Nanobody design against an Anoxybacillus amylolyticus EndoU nuclease

The starting design is a nanobody (VHH) of 126 residues that sits against a helix of its target and the neighbouring strands and loops. The target is a bacterial EndoU nuclease family protein from Anoxybacillus amylolyticus, possibly a single domain of it. All structures and outcomes here come from computational prediction, with nothing measured.

Target sequence: MFPKHMGEGEIKNLIMESVEKGKIRTKHPDGTMEYVYNPNKYGISEMITVVSKDGIIRTSYPIKGSSAVTKK

Starting design, numbered sequentially: QVQLVESGGGLVQAGDSLRLSCAASGRTFKVIATAWFRQAPGKEREFVAAIMWNGGRTYYADSVRGRFTISKDNAKNTVNLRMNSLKSEDTAIYYCAAMLPRFEVDVYDEGQYNYWGQGTQVTVSS

The predicted pose of the binder on its target:
């Protein structure tokens, strides 16, 4: 879950940032890609964004930091 | 993070063919689609054609369908636009654009493209 104090626009902007500035860590056999990004803000030190083979963001969630409890 | 350079523009006569190339460099593995847009003097920039990097699906503006062909050369990391049966109305600066992953994709929407080239002039004389 992203921090409750983040607005929907802030969350979407951060997820877009994670794709632009992050690294592809995993490419799955079905073409799904996992981006890893370290924003170091909002209580998030590391986050994952999952992108389909067609380029659609499917999900995103923090994995490290005080806010790393659920995905979007 | 992605640089795009167009080439292949020039002065041609109506009925001629021309091939534009868009060379991509940098973190190109993130790109999901490449498109061509064009802008004639005094007009708004308009969509011409797009290609999805995965699967190669293509899209065309009605004004160019059947005359223009967009393709991708994976080995050279280039996207090409072959323009046949050129008309004076095709005179414009042609821009290459690249899209990164998004929540929803509309290849026709220039606002969804993250990186743009400098453009290459195509002039079609009678």
């Amino acid at each position: 879950m992203f921090p409750k104090h983040m607005g929907e626009g802030e969350i979407k902007n951060l997820i877009m940032e994670s794709v632009e500035k992050g690294k592809i860590r995993t490419k799955h056999p079905d073409g799904t890609m996992e981006y890893v990004y370290n924003p170091n803000k909002y209580g998030i030190s590391e986050m994952i964004t999952v992108v389909s083979k067609d380029g659609i963001i499917r999900t995103s969630y923090p994995i490290k930091g005080s806010s790393a409890v659920t995905k979007k | 993070q992605v640089q795009l350079v167009e080439s292949g523009g020039g002065l041609v006569q109506a009925g001629d063919s021309l091939r534009l190339s868009c060379a991509a460099s940098g973190r190109t593995f993130k790109v999901i689609a490449t498109a061509w847009f064009r802008q004639a003097p005094g007009k708004e920039r308009e969509f011409v054609a797009a290609i999805m990097w995965n699967g190669g699906r293509t899209y065309y503006a009605d004004s160019v369908r059947g005359r223009f062909t967009i393709s991708k050369d994976n080995a050279k990391n280039t996207v090409n636009l072959r323009m046949n049966s050129l008309k004076s109305e095709d005179t414009a600066i042609y821009y290459c654009a690249a899209m990164l992953p998004r929540f929803e994709v509309d290849v026709y929407d220039e606002g969804q493209y993250n990186y743009w080239g400098q453009g290459t002039q195509v002039t079609v004389s009678s």

In the binder's CDR3, Leu100, Pro101 and Phe103 lie along the target helix spanning Lys12 to Glu20. The binder's Arg102 forms backbone-to-backbone hydrogen bonds with target Gly55 and Ile57, and its Val105 rests on target Ile56. From CDR1, Lys30 hydrogen bonds to the target backbone at Val19, Glu20 and Gly22, while Phe29 touches target Ile24. CDR2 reaches target Lys53 through Asn54. Each design below adds one mutation to the parent sequence, meaning the best design so far, and is compared with it.

V105I: a better binder, as predicted. This CDR3 residue leans on target Ile56 both before and after, and the extra carbon of isoleucine probably fits that hydrophobic neighbour more snugly. The gain comes despite a lost hydrogen bond from binder Asn54 to the backbone of target Lys53. V105I joins the parent sequence.

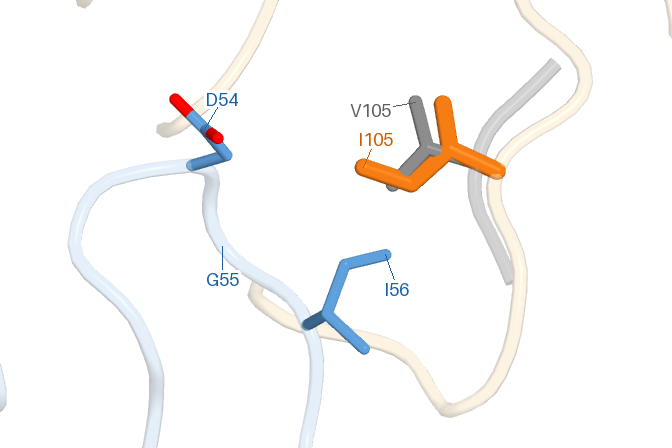
V105I beside target Asp54, Gly55 and Ile56, with the old side chain gray, the new one orange and target residues blue. Here and below, any dashes link polar atoms that lie close in one sampled model; some don't hold up in repeat predictions, and the text doesn't count them.

If F29L is made, the nanobody is predicted to bind better. In CDR1, phenylalanine lies against target Ile24, whereas leucine only grazes Ile24 and Met33. A hydrogen bond between binder Tyr115 and target Glu20 also disappears, so the contacts do not explain the improvement. F29L is carried forward.

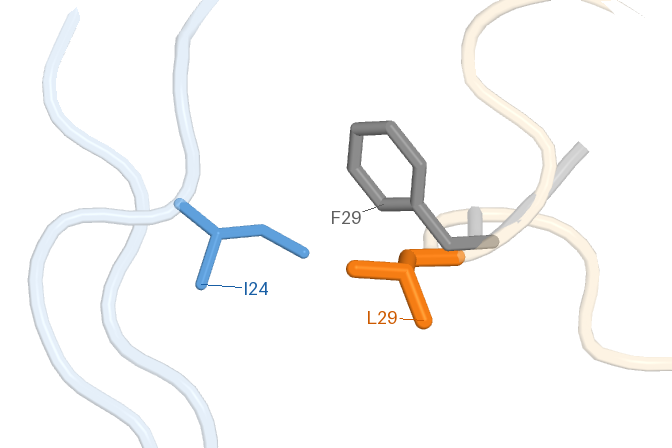
F29L beside target Ile24.

For the R27E variant, we'd expect stronger binding than the parent's. This CDR1 position is peripheral: arginine brushes target Lys23, and glutamate brushes target Glu20 and Gly22. Removing a positive charge near a lysine may help, and binder Arg102 also gains contact with target Met16. The parent sequence now carries V105I, F29L and R27E.

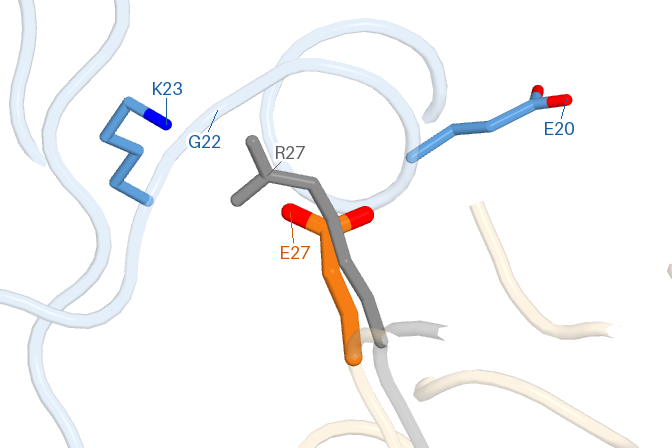
R27E with target Glu20, Gly22 and Lys23.

Once P101H is in the sequence, predicted affinity is far lower. The CDR3 proline nestles against target Val19 and Val51. Histidine gives up Val19, touches target Met33, Tyr35, Val51 and Gly55, and hydrogen bonds to Tyr35, while other contacts shift around it. Despite the longer contact list, a larger polar ring seems to suit this hydrophobic spot poorly, and the loop loses proline's rigidity. The parent keeps Pro101.

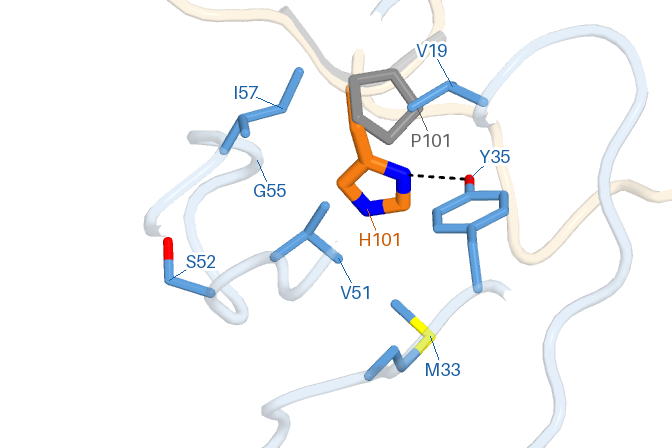
P101H among target Val19, Met33, Tyr35, Val51 and Gly55.

L29E: essentially no change in predicted binding. Glutamate settles against target Ile24, which leucine only skims, and binder Pro101 picks up target Gly55. Since a charged residue does as well as leucine, this position apparently does not depend on hydrophobic burial. Leu29 stays.

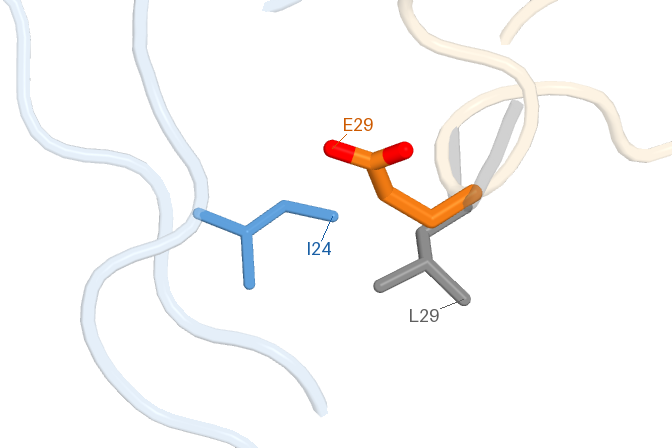
L29E next to target Ile24.

With L100I, the nanobody should bind about equally well, according to the model. Leucine in CDR3 rests on target Glu20, and isoleucine reaches both Glu20 and Val19. Binder Pro101 gains target Tyr35, while binder Arg102 loses target Met16. Either branched hydrophobic side chain seems able to cover this part of the helix, and the parent is unchanged.

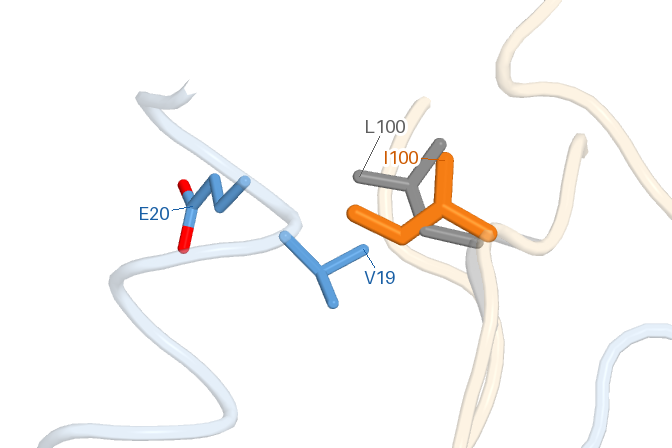
L100I against target Val19 and Glu20.

For K30Y, we'd expect much weaker binding than the parent's. The CDR1 lysine lies along target Tyr35 and hydrogen bonds to the target backbone at Val19, Glu20 and Gly22, where the helix ends. Exposed carbonyls at a helix end are natural partners for an amino group, which tyrosine lacks. The variant cannot be placed reliably on the target, so its contacts are unknown. Lys30 is retained.

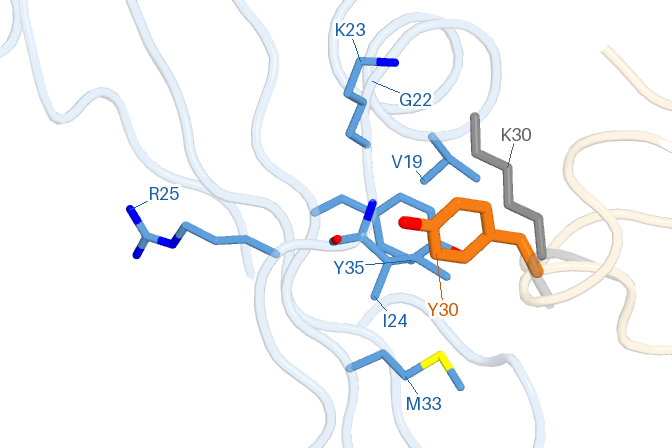
K30Y laid onto the parent's pose, near target Val19, Gly22, Ile24 and Tyr35.

Once R102P is introduced, computed affinity is lower. Arginine touches target Met16 and pairs its backbone with target Gly55 and Ile57. Proline keeps only the Ile57 pairing, as fits a residue with no backbone amide hydrogen to donate. That loss and the missing arginine side chain may both contribute, and the mutation is dropped.

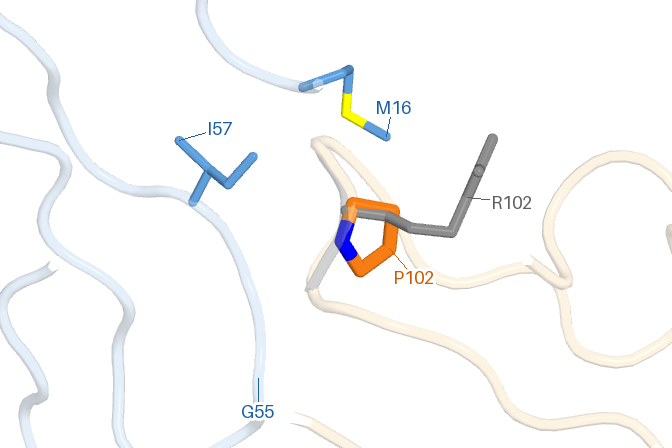
R102P with target Met16, Gly55 and Ile57.

I105W: no real change in modelled binding. Tryptophan keeps the contact with target Ile56 and adds a hydrogen bond to the backbone of target Asp54. There is evidently room for a large ring, but the new bond brings no net benefit. The parent keeps Ile105.

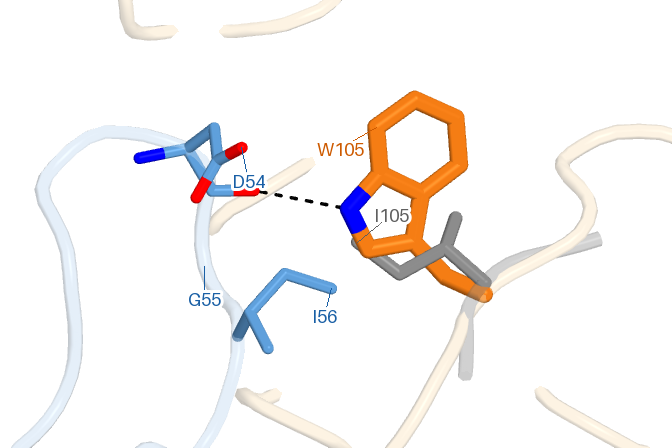
I105W beside target Asp54, Gly55 and Ile56.

If R102G is made, the nanobody is predicted to bind far worse. The backbone bonds to target Gly55 and Ile57 survive, but the contact with target Met16 goes with the side chain. Backbone pairing alone therefore seems insufficient, and glycine's flexibility may loosen CDR3 further. Arg102 remains.

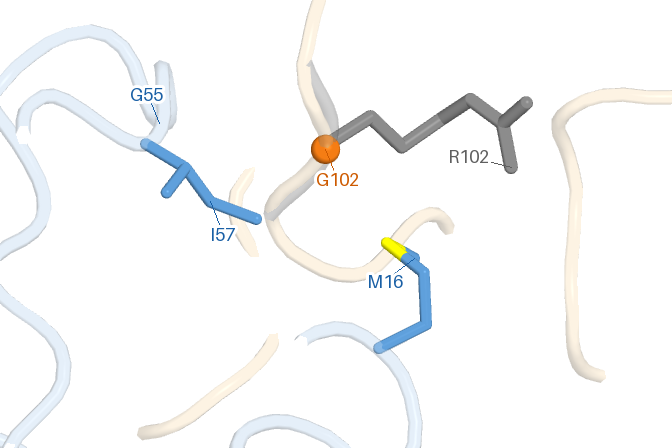
R102G near target Met16, Gly55 and Ile57.

For W53L, we'd expect binding on par with the parent's. Neither tryptophan nor leucine at this CDR2 position makes a lasting contact with the target, which probably explains the tolerance. The adjacent binder Asn54 regains its hydrogen bond to the backbone of target Lys53, to no clear advantage. The mutation is not adopted.

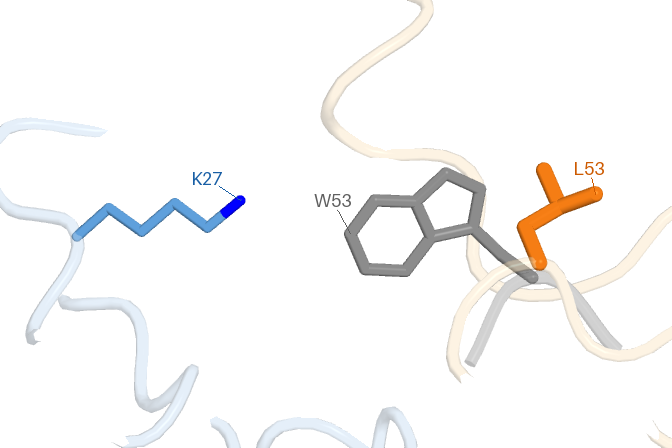
W53L with target Lys27.

With P101D in the sequence, predicted affinity falls sharply. The model finds no dependable binding arrangement, so there are no new contacts to compare. Aspartate would put a charge where proline meets target Val19 and Val51. Together with the histidine result, this suggests that the site needs a compact, nonpolar residue, a rigid backbone, or both. Pro101 stays.

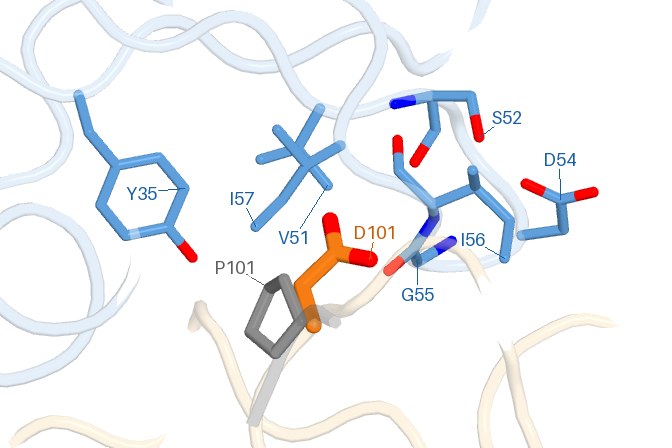
P101D laid onto the parent's pose, near target Tyr35, Val51, Gly55 and Ile57.

L100S: a worse binder in the prediction. Serine loses leucine's contact with target Glu20 and finds no steady replacement, and binder Lys30 loses its hydrogen bond to the backbone of target Val19. Given that isoleucine is tolerated, nonpolar bulk here probably covers the helix and helps seat the lysine. Leu100 is kept.

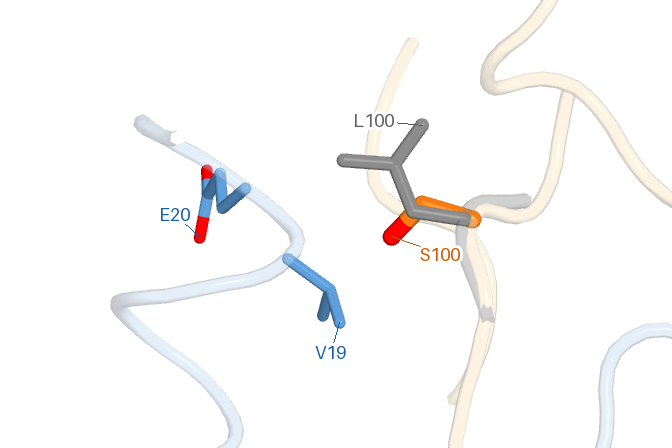
L100S facing target Val19 and Glu20.

If K30G is made, the nanobody is expected to bind less well. The hydrogen bonds to the target backbone at Val19, Glu20 and Gly22 vanish, leaving only faint contact with target Ile24 and Tyr35. Both glycine and tyrosine fall short, which points to lysine's long reach and charged tip as the useful features. The parent is unchanged.

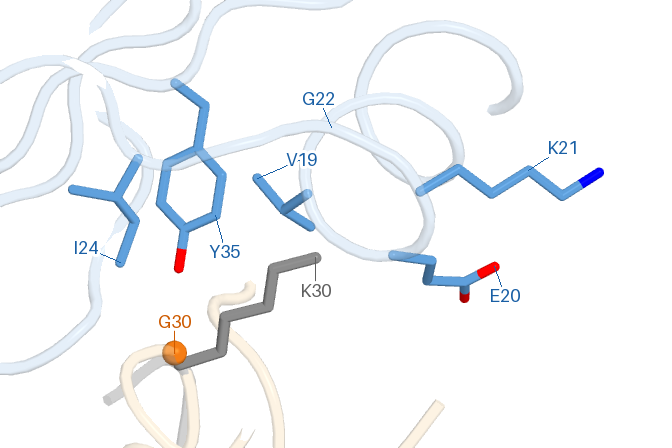
K30G with target Val19, Glu20, Gly22, Ile24 and Tyr35.

For F103L, we'd expect binding comparable to the parent's. The CDR3 phenylalanine spans target Lys12, Ile15, Met16 and Ile57, while leucine keeps only Lys12 and Ile57. A smaller hydrophobic residue apparently bridges the helix and loop well enough. With nothing gained, Phe103 remains.

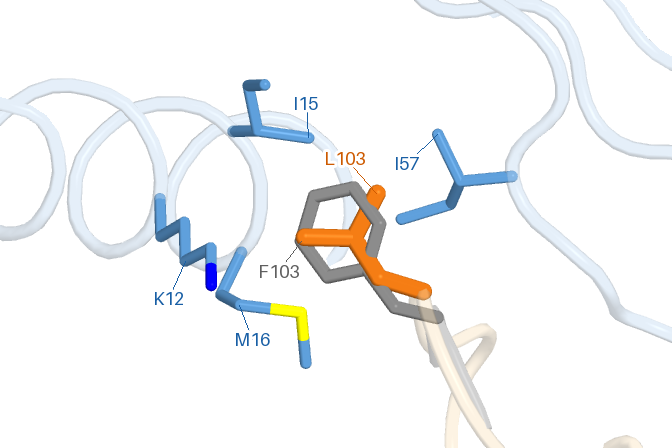
F103L among target Lys12, Ile15, Met16 and Ile57.

Once I32V is in place, predicted affinity is about the same. Both side chains at this CDR1 position touch target Gly55, so the extra carbon of isoleucine seems dispensable. Binder Arg102 loses contact with target Met16 at no evident cost. Ile32 stays in the parent.

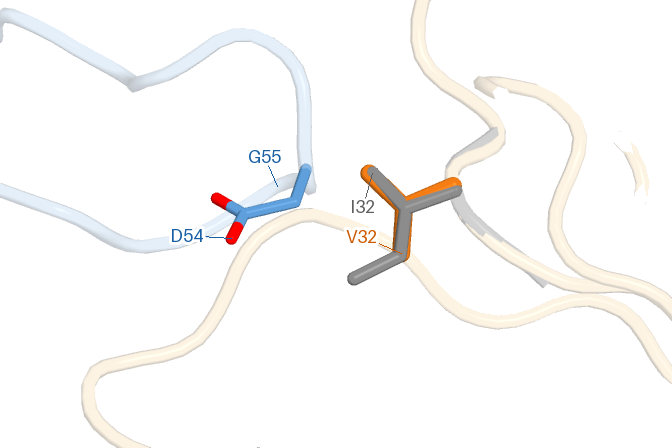
I32V beside target Asp54 and Gly55.

N54S: little or no change in computed binding. In CDR2, asparagine leans on target Lys53, whereas serine hydrogen bonds to that residue's backbone. One small polar residue seems to serve as well as the other, and the mutation is not carried forward.

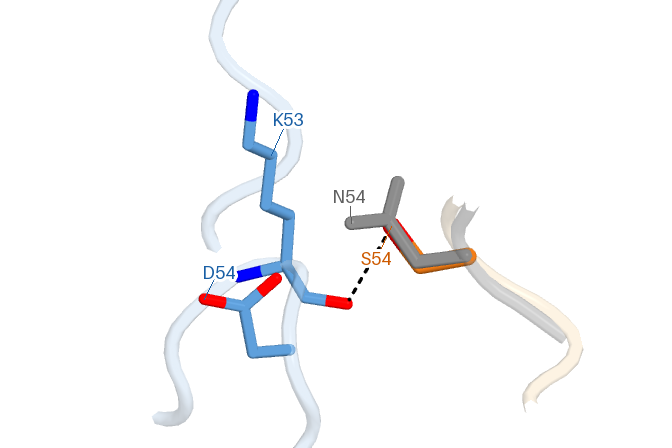
N54S next to target Lys53 and Asp54.

With R102Y, the nanobody is predicted to bind worse. Tyrosine preserves both the contact with target Met16 and the backbone bonds to target Gly55 and Ile57, and other binder residues even gain contacts. The contacts thus do not account for the decline, though arginine's charge or shape may matter. The parent keeps Arg102.

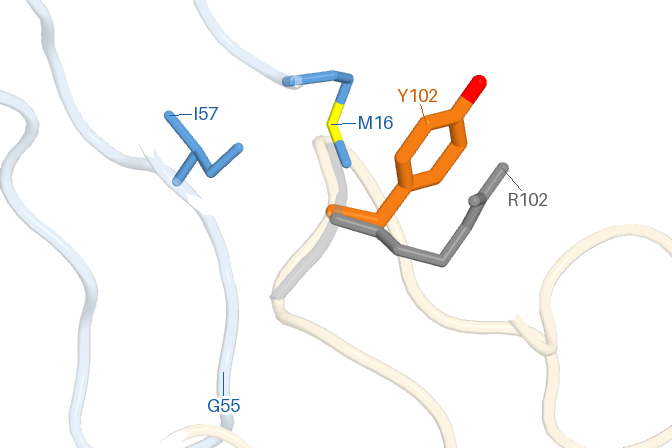
R102Y against target Met16, Gly55 and Ile57.

For R102A, we'd expect weaker binding than the parent's. Alanine holds the backbone bonds to target Gly55 and Ile57 but no longer reaches target Met16. Since tyrosine does reach Met16 and also falls behind, the likelier cause is the loss of arginine itself. The mutation is set aside.

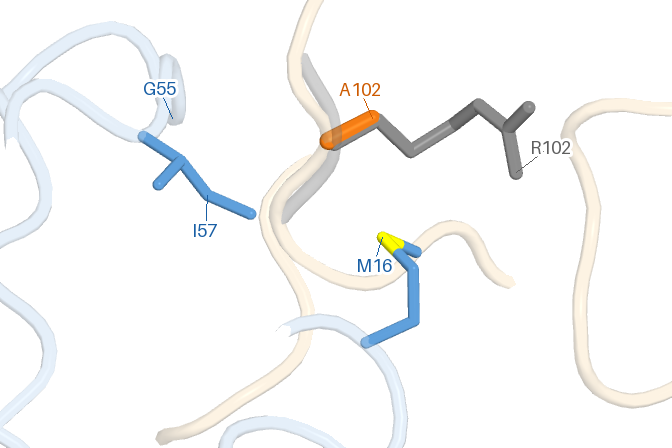
R102A with target Met16, Gly55 and Ile57.

The best design overall combines R27E, F29L and V105I. It has a confidently modelled interface and is predicted to bind far better than the starting design.

Final sequence: QVQLVESGGGLVQAGDSLRLSCAASGETLKVIATAWFRQAPGKEREFVAAIMWNGGRTYYADSVRGRFTISKDNAKNTVNLRMNSLKSEDTAIYYCAAMLPRFEIDVYDEGQYNYWGQGTQVTVSS

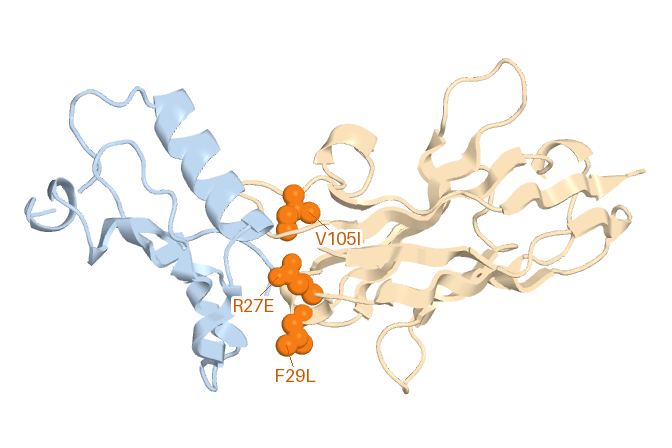
The final complex, with the target pale blue, the binder pale orange and side chains that differ from the start as orange spheres.

Against this target, the predictions favor an interface carried by binder positions 30 and 100 to 102. They favor lysine at 30 for the exposed target backbone of Val19, Glu20 and Gly22, and leucine or isoleucine at 100 over target Glu20. Position 101 does best with proline against target Val19 and Val51. Position 102 does best with arginine, its backbone paired with target Gly55 and Ile57.

Around this core, the predictions favor phenylalanine or leucine at binder position 103, and isoleucine or tryptophan over valine at 105, facing target Ile56. In CDR1, glutamate is preferred to arginine at 27, and leucine or glutamate to phenylalanine at 29. Binder positions 32, 53 and 54 accept the substitutions tried. The changes to avoid are tyrosine or glycine at 30, serine at 100, histidine or aspartate at 101, and proline, glycine, alanine or tyrosine at 102. Extra contacts alone do not signal stronger predicted binding, particularly when they come at the expense of these core residues.